The starting design is a nanobody that sits against the helices of a toxin from Thiomicrospira, touching them with all three CDR loops and part of its framework. Every structure here is a computed model of the complex, and every binding outcome is a prediction, not a measurement.

The target sequence, which may be one domain of the toxin: MKIELSPKAQEDLSYIWDYTYHQWGTMQAETYVRNIWHAIESLKSSYNSSQSIDFVRAGYRKIQTGSHVIFFKQASDTITVIRILHQQMDISRHLSTDL

The starting nanobody: DVQLVESGGGLVQAGGSLRLSCAASGFISSTDIMYWGRQAPGKGREWVSFILEGLGFQAYASSVKGRFTISRDNAKNTLYLQMNNLKPEDTALYYCAKSSFDSSDRRSVSWGQGTQVTVSS

The predicted pose of the binder on its target:
């Protein structure tokens, strides 16, 4: 089982790091990004405990970590993280325009 | 515990390039965060770049984006920083670091002693 980040998810993670760093400093930014990383890695063994969002996009699933929601899909032996969005964002708009 | 030793610093003219190396002795977990920081004279430490190799993700401070590239060679247990288009404001002591978390999420950081980079105009 492999994990990859879409280009948009990489941009999302860069923004989360930069925002958290400027608000609370290095230690909080490292902790928050590490927690996101750990949540993504856990999908290798716990994919089935994630929530399906087929009603928005077929085959897409999500998990929450902190104030963010990680959206992903699986094809073959690869889990692709599509977006990492703040929980208050309009999910339908952001998934439809970026996916 | 891990010992980190930086090398590759020196004096270079503005616009030049340097490649820094950080050799690690000891185990580095795939979930550890490896990064480069720097400290200019009279300033506090600032982060430069970090790598989450398991995700294929690298991040850079805005002041170095497009000019610096972080990479890791797991076989050699070495972290690299390729620095291009160097500017006088890049003059600093550059150090590598490993940030680890124990089972209770307690953060610990191992630091190298640093390698000096001096960019002349």
């Amino acid at each position: 089982m492999k994990i990859e980040l879409s280009p948009k998810a990489q941009e999302d993670l860069s923004y989360i790091w930069d925002y958290t760093y400027h608000q609370w400093g290095t230690m909080q930014a490292e902790t928050y990004v590490r927690n996101i990383w750990h949540a993504i890695e856990s999908l290798k063994s716990s994919y089935n405990s994630s929530q399906s969002i087929d009603f928005v996009r077929a085959g897409y699933r999500k998990i929450q970590t902190g104030s963010h929601v990680i959206f992903f899909k699986q094809a073959s032996d690869t889990i692709t993280v599509i977006r990492i969005l703040h929980q208050q964002m309009d999910i339908s708009r952001h998934l439809s325009t970026d996916l | 515990d891990v010992q980190l030793v930086e090398s590759g610093g020196g004096l270079v003219q503005a616009g030049g390039s340097l490649r820094l190396s950080c050799a690690a002795s000891g185990f580095i977990s795939s979930t550890d965060i490896m990064y480069w920081g720097r400290q200019a004279p009279g300033k506090g430490r600032e982060w430069v770049s970090f790598i989450l190799e398991g995700l294929g993700f690298q991040a850079y401070a805005s002041s170095v984006k497009g000019r610096f590239t972080i990479s890791r060679d797991n076989a050699k247990n070495t972290l690299y920083l390729q620095m291009n288009n160097l500017k006088p404001e890049d003059t600093a002591l550059y150090y590598c670091a490993k940030s680890s978390f124990d089972s209770s999420d307690r953060r610990s950081v191992s630091w190298g002693q640093g390698t000096q980079v001096t960019v002349s105009s």

Residues are numbered sequentially along each chain, without an antibody numbering scheme. The binder's framework Trp47 and CDR2 Phe50 rest on target Trp17, with Trp47 also reaching target Tyr21. Further along CDR2, Leu52 meets target Trp37, Leu55 lies against target Leu5, Trp37 and Ile40, and Phe57 covers target Gln10, Leu13 and Ser14. Ile33 of CDR1 spans target Glu30, Arg34 and Trp37. In CDR3, Ser99 hydrogen-bonds to target Glu30, Phe101 leans on target Arg34, and Arg107 lies along target Met27 while forming a salt bridge with Glu30.

Each mutant is made from the best binder so far, the incumbent, and compared with it.

Note on p.Ser30Asp: predicted binding stays put. Ser30 of CDR1 only grazes target Trp37, and the aspartate finds no lasting partner, although the neighboring binder Thr31 settles against Trp37. This position seems peripheral enough to accept a charge without much effect. The starting design remains the incumbent.

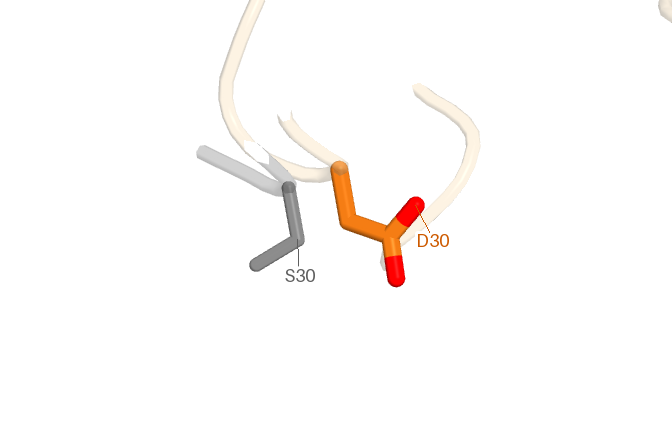
The p.Ser30Asp site, old side chain in gray and new in orange; target residues, blue in these close-ups, are too distant to be drawn here. Throughout, dashed lines are the polar contacts of just the one model drawn; the text follows the consensus of the predictions, so the two can differ.

My guess from the model is that p.Leu55Tyr + p.Ser99Lys + p.Asp105Glu weakens binding greatly. Beforehand, binder Leu55 occupies a hydrophobic patch, Ser99 bonds to target Glu30, and Asp105 of CDR3 has no stable contact. The mutant cannot be placed reliably on the target, so its contacts are unknown. The larger tyrosine or lysine may crowd the interface, but no single swap can be blamed, and none is kept.

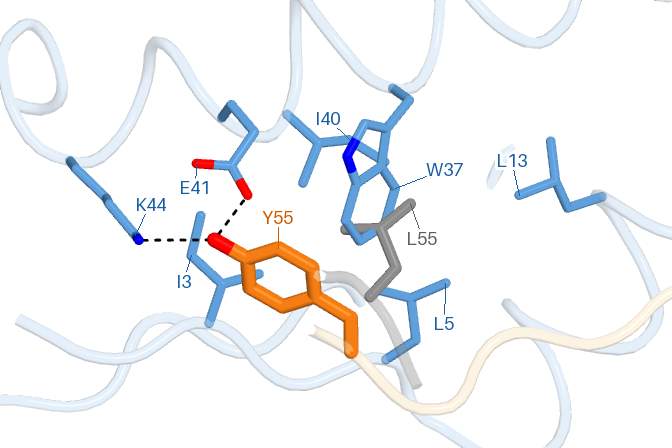
The p.Leu55Tyr site, with target residues including Leu5, Trp37 and Ile40.

Mutant p.Phe57Ser; predicted target binding is preserved. The ring that covers target Gln10, Leu13 and Ser14 gives way to a serine that just brushes target Leu5 and Leu13. Meanwhile, binder Arg45 gains a backbone hydrogen bond to target Tyr21, and binder Trp47 gains packing and a hydrogen bond with target Asp18. These framework contacts may offset the missing ring. The incumbent stands.

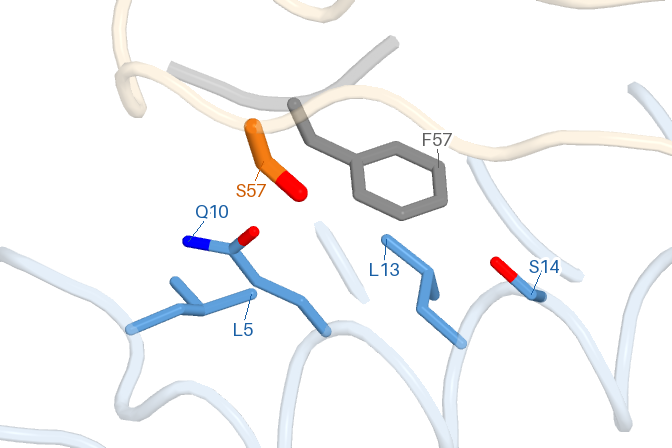
The p.Phe57Ser site beside target Leu5, Gln10, Leu13 and Ser14.

Note on p.Phe57Leu: computed binding holds about level. Leucine keeps the contacts with target Gln10 and Leu13 but not Ser14. Elsewhere, binder Thr31 picks up target Trp37 and binder Leu55 lets go of target Ile40. Together with the serine result, this suggests that position 57 does not need an aromatic ring. With no advantage, the swap is left behind.

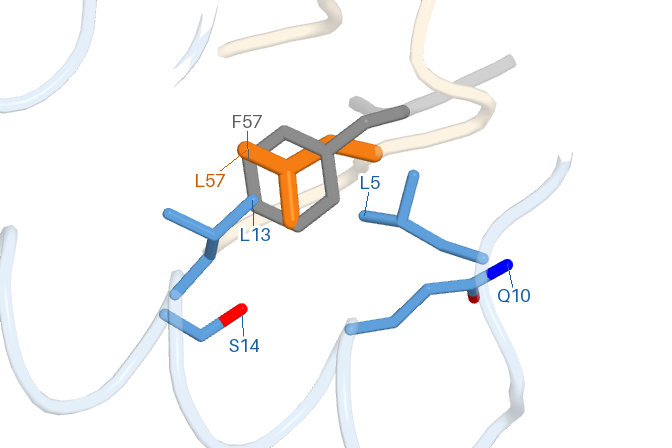
The p.Phe57Leu site beside target Leu5, Gln10, Leu13 and Ser14.

My expectation is that p.Ser99Pro leaves binding essentially unchanged. Proline has no hydroxyl to offer target Glu30, so the hydrogen bond becomes a simple packing contact. Binder Ile33 gains target Val33, while binder Phe57 loses target Ser14. The hydrogen bond appears replaceable, at least by a compact side chain. Ser99 stays.

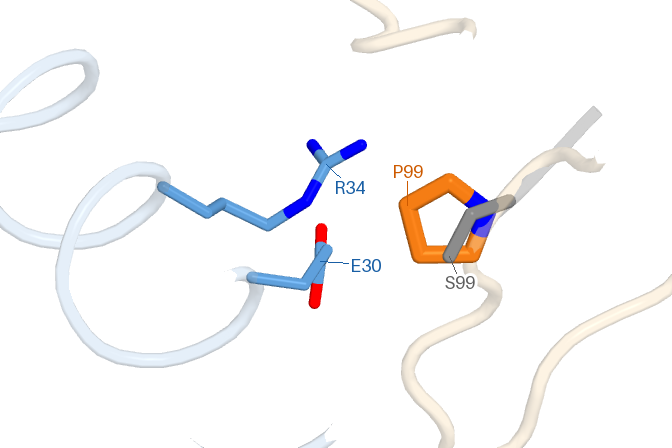
The p.Ser99Pro site with target Glu30 and Arg34.

Mutant p.Arg107Lys; modeled target binding is maintained. Lysine keeps the salt bridge to target Glu30 but gives up arginine's contact with target Met27. The likely lesson is that the positive charge matters more here than the extra packing, though a swap that conserves charge cannot prove it. The incumbent keeps its arginine.

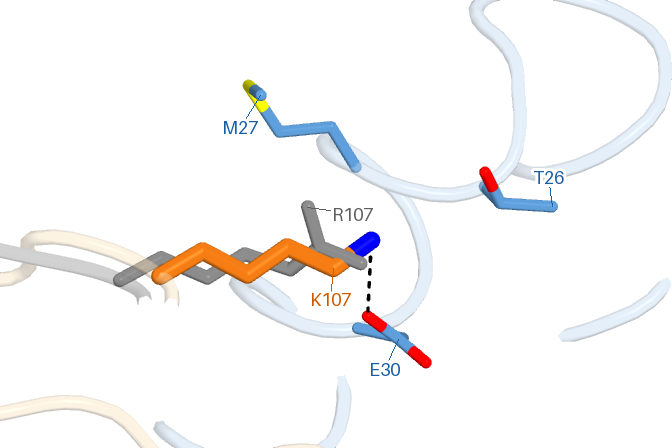
The p.Arg107Lys site with target Thr26, Met27 and Glu30.

Note on p.Gly54Ala: predicted binding goes up. Gly54 of CDR2 hardly reaches target Trp37 and Glu41, whereas alanine sits against Trp37, and binder Thr31 joins it there. The added methyl group plausibly covers more of the indole ring, and alanine may also make the loop less flexible. The Thr31 contact is probably not the whole explanation, since it also appears in neutral mutants. This design becomes the incumbent, and Ala54 carries forward.

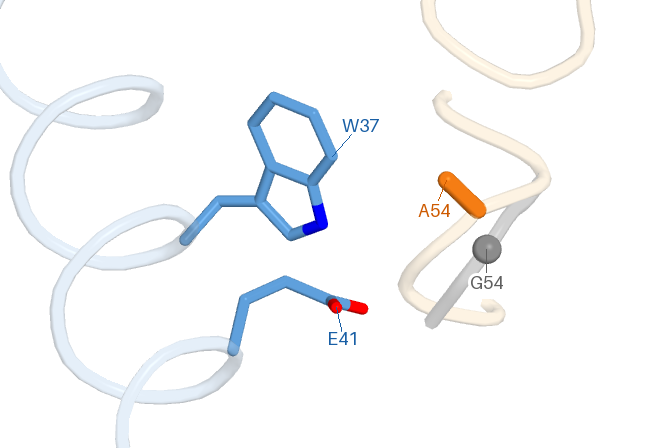
The p.Gly54Ala site with target Trp37 and Glu41.

My prediction is that p.Gly56Leu + p.Ser99Glu + p.Asp105Arg weakens binding sharply. In the new incumbent, Gly56 skims target Gln10, Ser99 bonds to target Glu30, and Asp105 now forms a salt bridge with target Arg34. The mutant yields no trustworthy arrangement of the complex. Repulsion is a reasonable suspicion, because two swaps would put acid beside acid and base beside base, but leucine could also strain CDR2. All three are dropped.

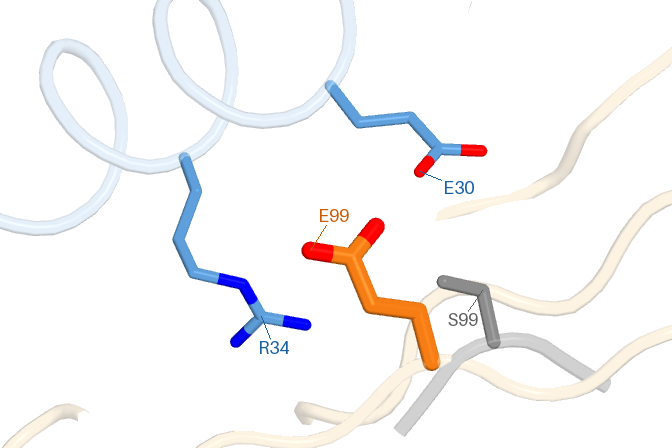
The p.Ser99Glu site with target Glu30 and Arg34.

Mutant p.Leu55Ile; computed target binding is diminished. Leucine touches target Leu5, Trp37 and Ile40, while isoleucine no longer reaches Ile40. The two side chains are the same size, but isoleucine branches closer to the backbone, which may suit this patch or the loop less well. The lost contact alone is an incomplete explanation, as p.Phe57Leu loses it without penalty. Leu55 is retained.

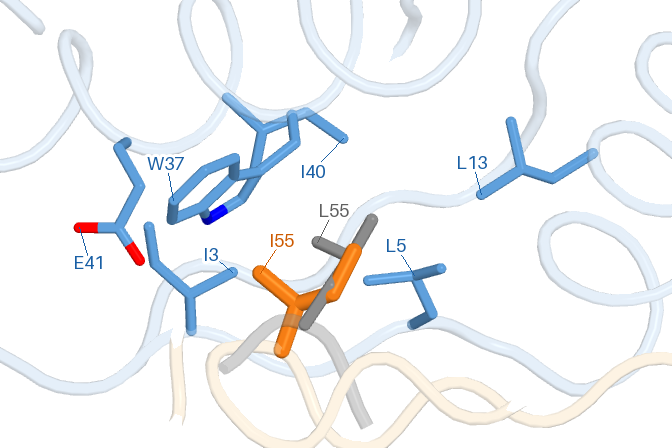
The p.Leu55Ile site, with target residues including Leu5, Trp37 and Ile40.

Note on p.Leu52Glu: predicted binding goes down steeply. Glutamate lies against target Trp37 as leucine does, and the only contact lost is between binder Thr31 and that same tryptophan. So small a change hardly explains so large a drop. A likely cause is the cost of stripping water from a carboxylate to hold it against a hydrophobic surface. The swap is rejected.

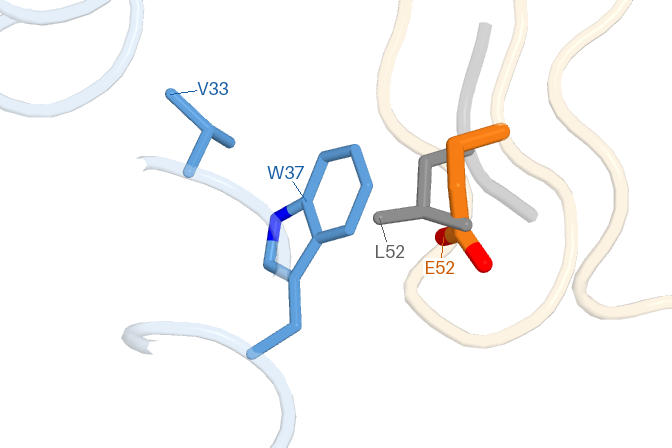
The p.Leu52Glu site with target Val33 and Trp37.

My guess from the model is that p.Gly56Ala + p.Phe57Tyr + p.Ala59Ile weakens binding severely. In the incumbent, Gly56 is only just in reach of target Gln10, Phe57 rests on target Leu13 and Ser14, and Ala59 has no consistent partner. The mutant's position on the target is too uncertain to read. Each swap adds bulk to one short stretch of CDR2, which might distort it, but their effects cannot be separated. The incumbent is unchanged.

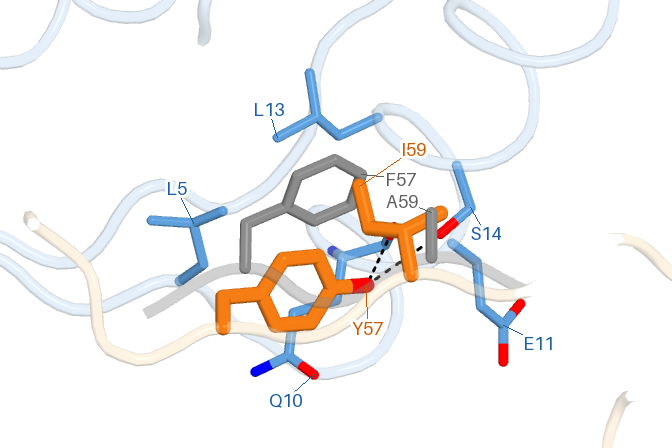
The p.Phe57Tyr + p.Ala59Ile sites, with target residues including Gln10, Leu13 and Ser14.

Mutant p.Ile33Phe; predicted target binding is enhanced. In the incumbent, Ile33 packs only against target Glu30, and phenylalanine extends that contact to target Val33. Binder Phe101 also gains Glu30, although binder Leu52 loses target Trp37 and binder Leu55 loses target Ile40. The broader ring seems to fill the space along this helix well enough to outweigh those losses. Phe33 joins Ala54 in the new incumbent.

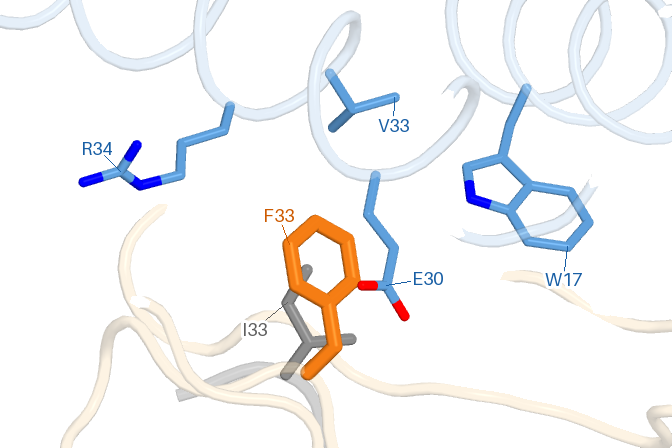
The p.Ile33Phe site with target Trp17, Glu30, Val33 and Arg34.

Note on p.Asp105Gly: modeled binding stays about where it is. The salt bridge to target Arg34 disappears, and glycine makes no steady contact in its place. Over in CDR2, Gly56 gains a backbone hydrogen bond to target Gln10 and Phe57 reaches target Val33. Either these gains compensate or the bridge is worth little, as is common for ion pairs exposed to water. Asp105 stays.

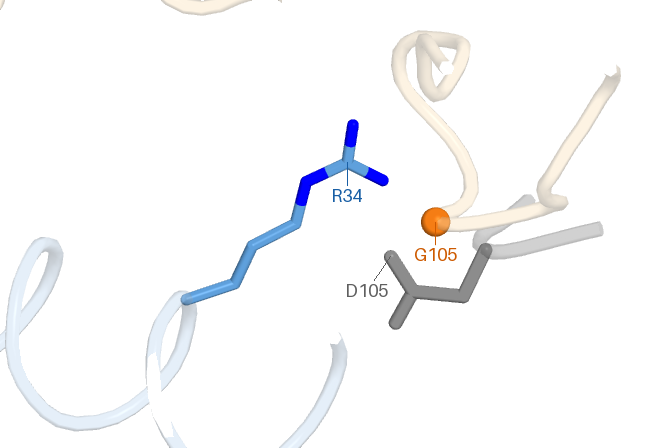
The p.Asp105Gly site with target Arg34.

My expectation is that p.Phe57Trp weakens binding. Phenylalanine touches target Leu13 and Ser14; tryptophan keeps both, adds target Gln10, Trp17 and Val33, and hydrogen-bonds to Ser14. These richer contacts do not account for the result. Since smaller residues are tolerated here, the indole may fit only with some strain, a reminder that touching more of the target need not help. The incumbent keeps Phe57.

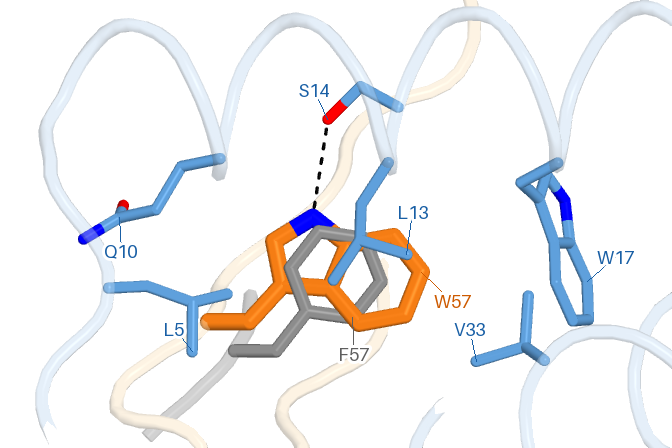
The p.Phe57Trp site, with target residues including Leu13, Ser14, Trp17 and Val33.

Mutant p.Ser30Asp + p.Leu52Phe + p.Ser103Glu; computed target binding is improved. Leu52, by now only grazing target Val33, becomes a phenylalanine lying across target Val33, Arg34 and Trp37. Around it, binder Phe33 gains target Arg34, binder Phe57 gains target Val33, and binder Gly56 forms a backbone hydrogen bond to target Gln10. Binder positions 30 and 103 have no stable contact before or after. Phe52 is the most plausible contributor, especially as p.Ser30Asp alone is neutral in the starting design, but no mutant isolates it and the added charges could act at a distance. All three swaps enter the incumbent.

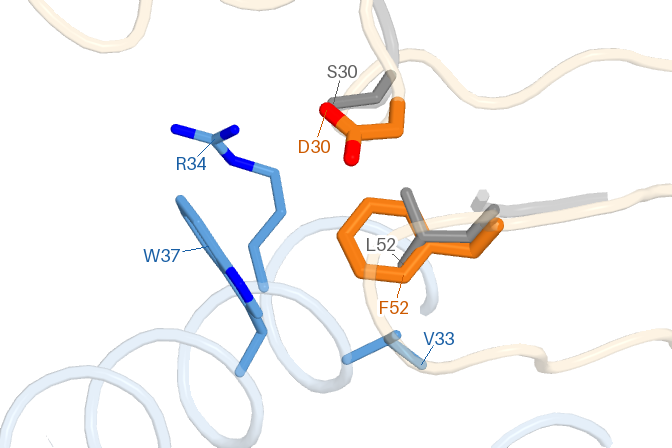
The p.Leu52Phe + p.Ser30Asp sites with target Val33, Arg34 and Trp37.

Note on p.Phe52Gln + p.Ala54Phe + p.Phe57Tyr: predicted binding falls a long way. In the incumbent, Phe52 and Ala54 share target Trp37, while Phe57 covers target Leu13, Ser14 and Val33. No dependable binding geometry emerges for the mutant. A polar residue at 52, a large ring at 54 or an added hydroxyl at 57 could each disturb this largely hydrophobic fit. None is carried forward.

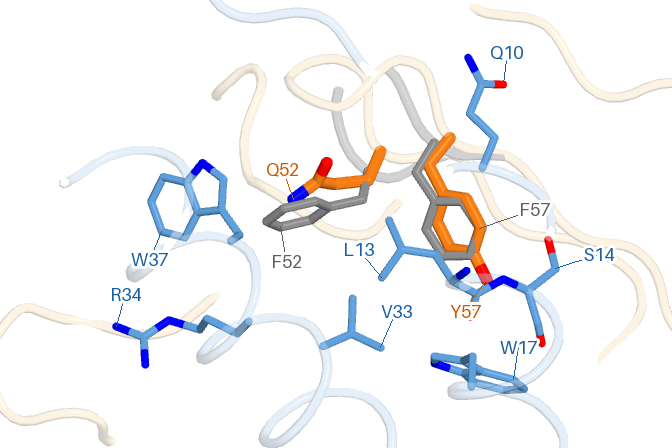
The p.Phe57Tyr + p.Phe52Gln sites, with target residues including Leu13, Ser14, Val33 and Trp37.

My prediction is that p.Phe33Asn + p.Leu55Ile + p.Phe101Asp weakens binding greatly. Where Phe33 presses on target Glu30, Val33 and Arg34, asparagine merely skims Glu30 and Arg34. Ile55 keeps target Trp37 and adds target Leu5. Asp101 loses the ring's contact with target Glu30 but stays against target Arg34, forming a salt bridge there and a hydrogen bond to target His38.

The whole binder also shifts. Its Trp47 meets target Thr26, its Ala59 meets target Trp17 and its Lys65 pairs with target Asp18, while its Phe52 leaves target Val33 and Arg34 and its Gly56 loses the bond to target Gln10. The new contacts apparently cannot repay the lost aromatic packing, although p.Leu55Ile, unfavorable alone in an earlier incumbent, may share the blame. The mutant is set aside.

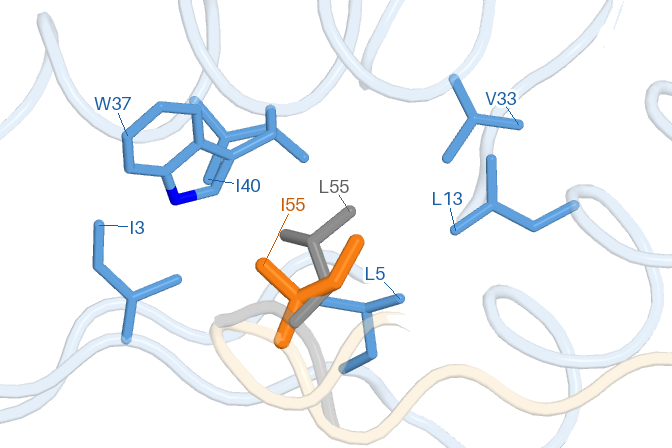
The p.Leu55Ile site, with target residues including Leu5, Val33, Trp37 and Ile40.

The best design overall is therefore p.Ser30Asp + p.Ile33Phe + p.Leu52Phe + p.Gly54Ala + p.Ser103Glu. It is predicted to bind far better than the starting design, and its interface is modeled with confidence.

Its sequence: DVQLVESGGGLVQAGGSLRLSCAASGFISDTDFMYWGRQAPGKGREWVSFIFEALGFQAYASSVKGRFTISRDNAKNTLYLQMNNLKPEDTALYYCAKSSFDESDRRSVSWGQGTQVTVSS

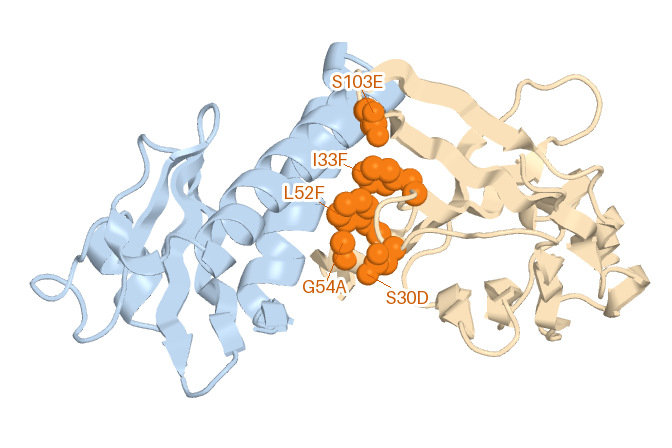
The whole final complex, with the target in pale blue, the binder in pale orange and the side chains that differ from the start as orange spheres.

Against this target, the predictions favor close hydrophobic cover of the helix bearing Val33, Arg34 and Trp37. The preferred binder places phenylalanines at 33, 52 and 101 along it, and gathers Thr31, Ala54 and Leu55 around target Trp37. Alanine is favored over glycine at 54, and leucine over isoleucine at 55. Target Trp17 is covered by binder Tyr35, Trp47 and Phe50, though no swap tests these. Target Glu30 receives hydrogen bonds from binder Tyr35 and Ser99 and a positive charge from position 107, where arginine and lysine serve about equally.

The models leave some freedom in the binder, accepting aspartate at 30, smaller side chains at 57, proline at 99 and glycine at 105. They disfavor an acid at 52 and tryptophan at 57. With less certainty, because the swaps come in groups, they also warn against long charged residues at 99, added bulk at 56, tyrosine at 55 or 57, a large ring at 54, and polar replacements for the phenylalanines at 33, 52 and 101.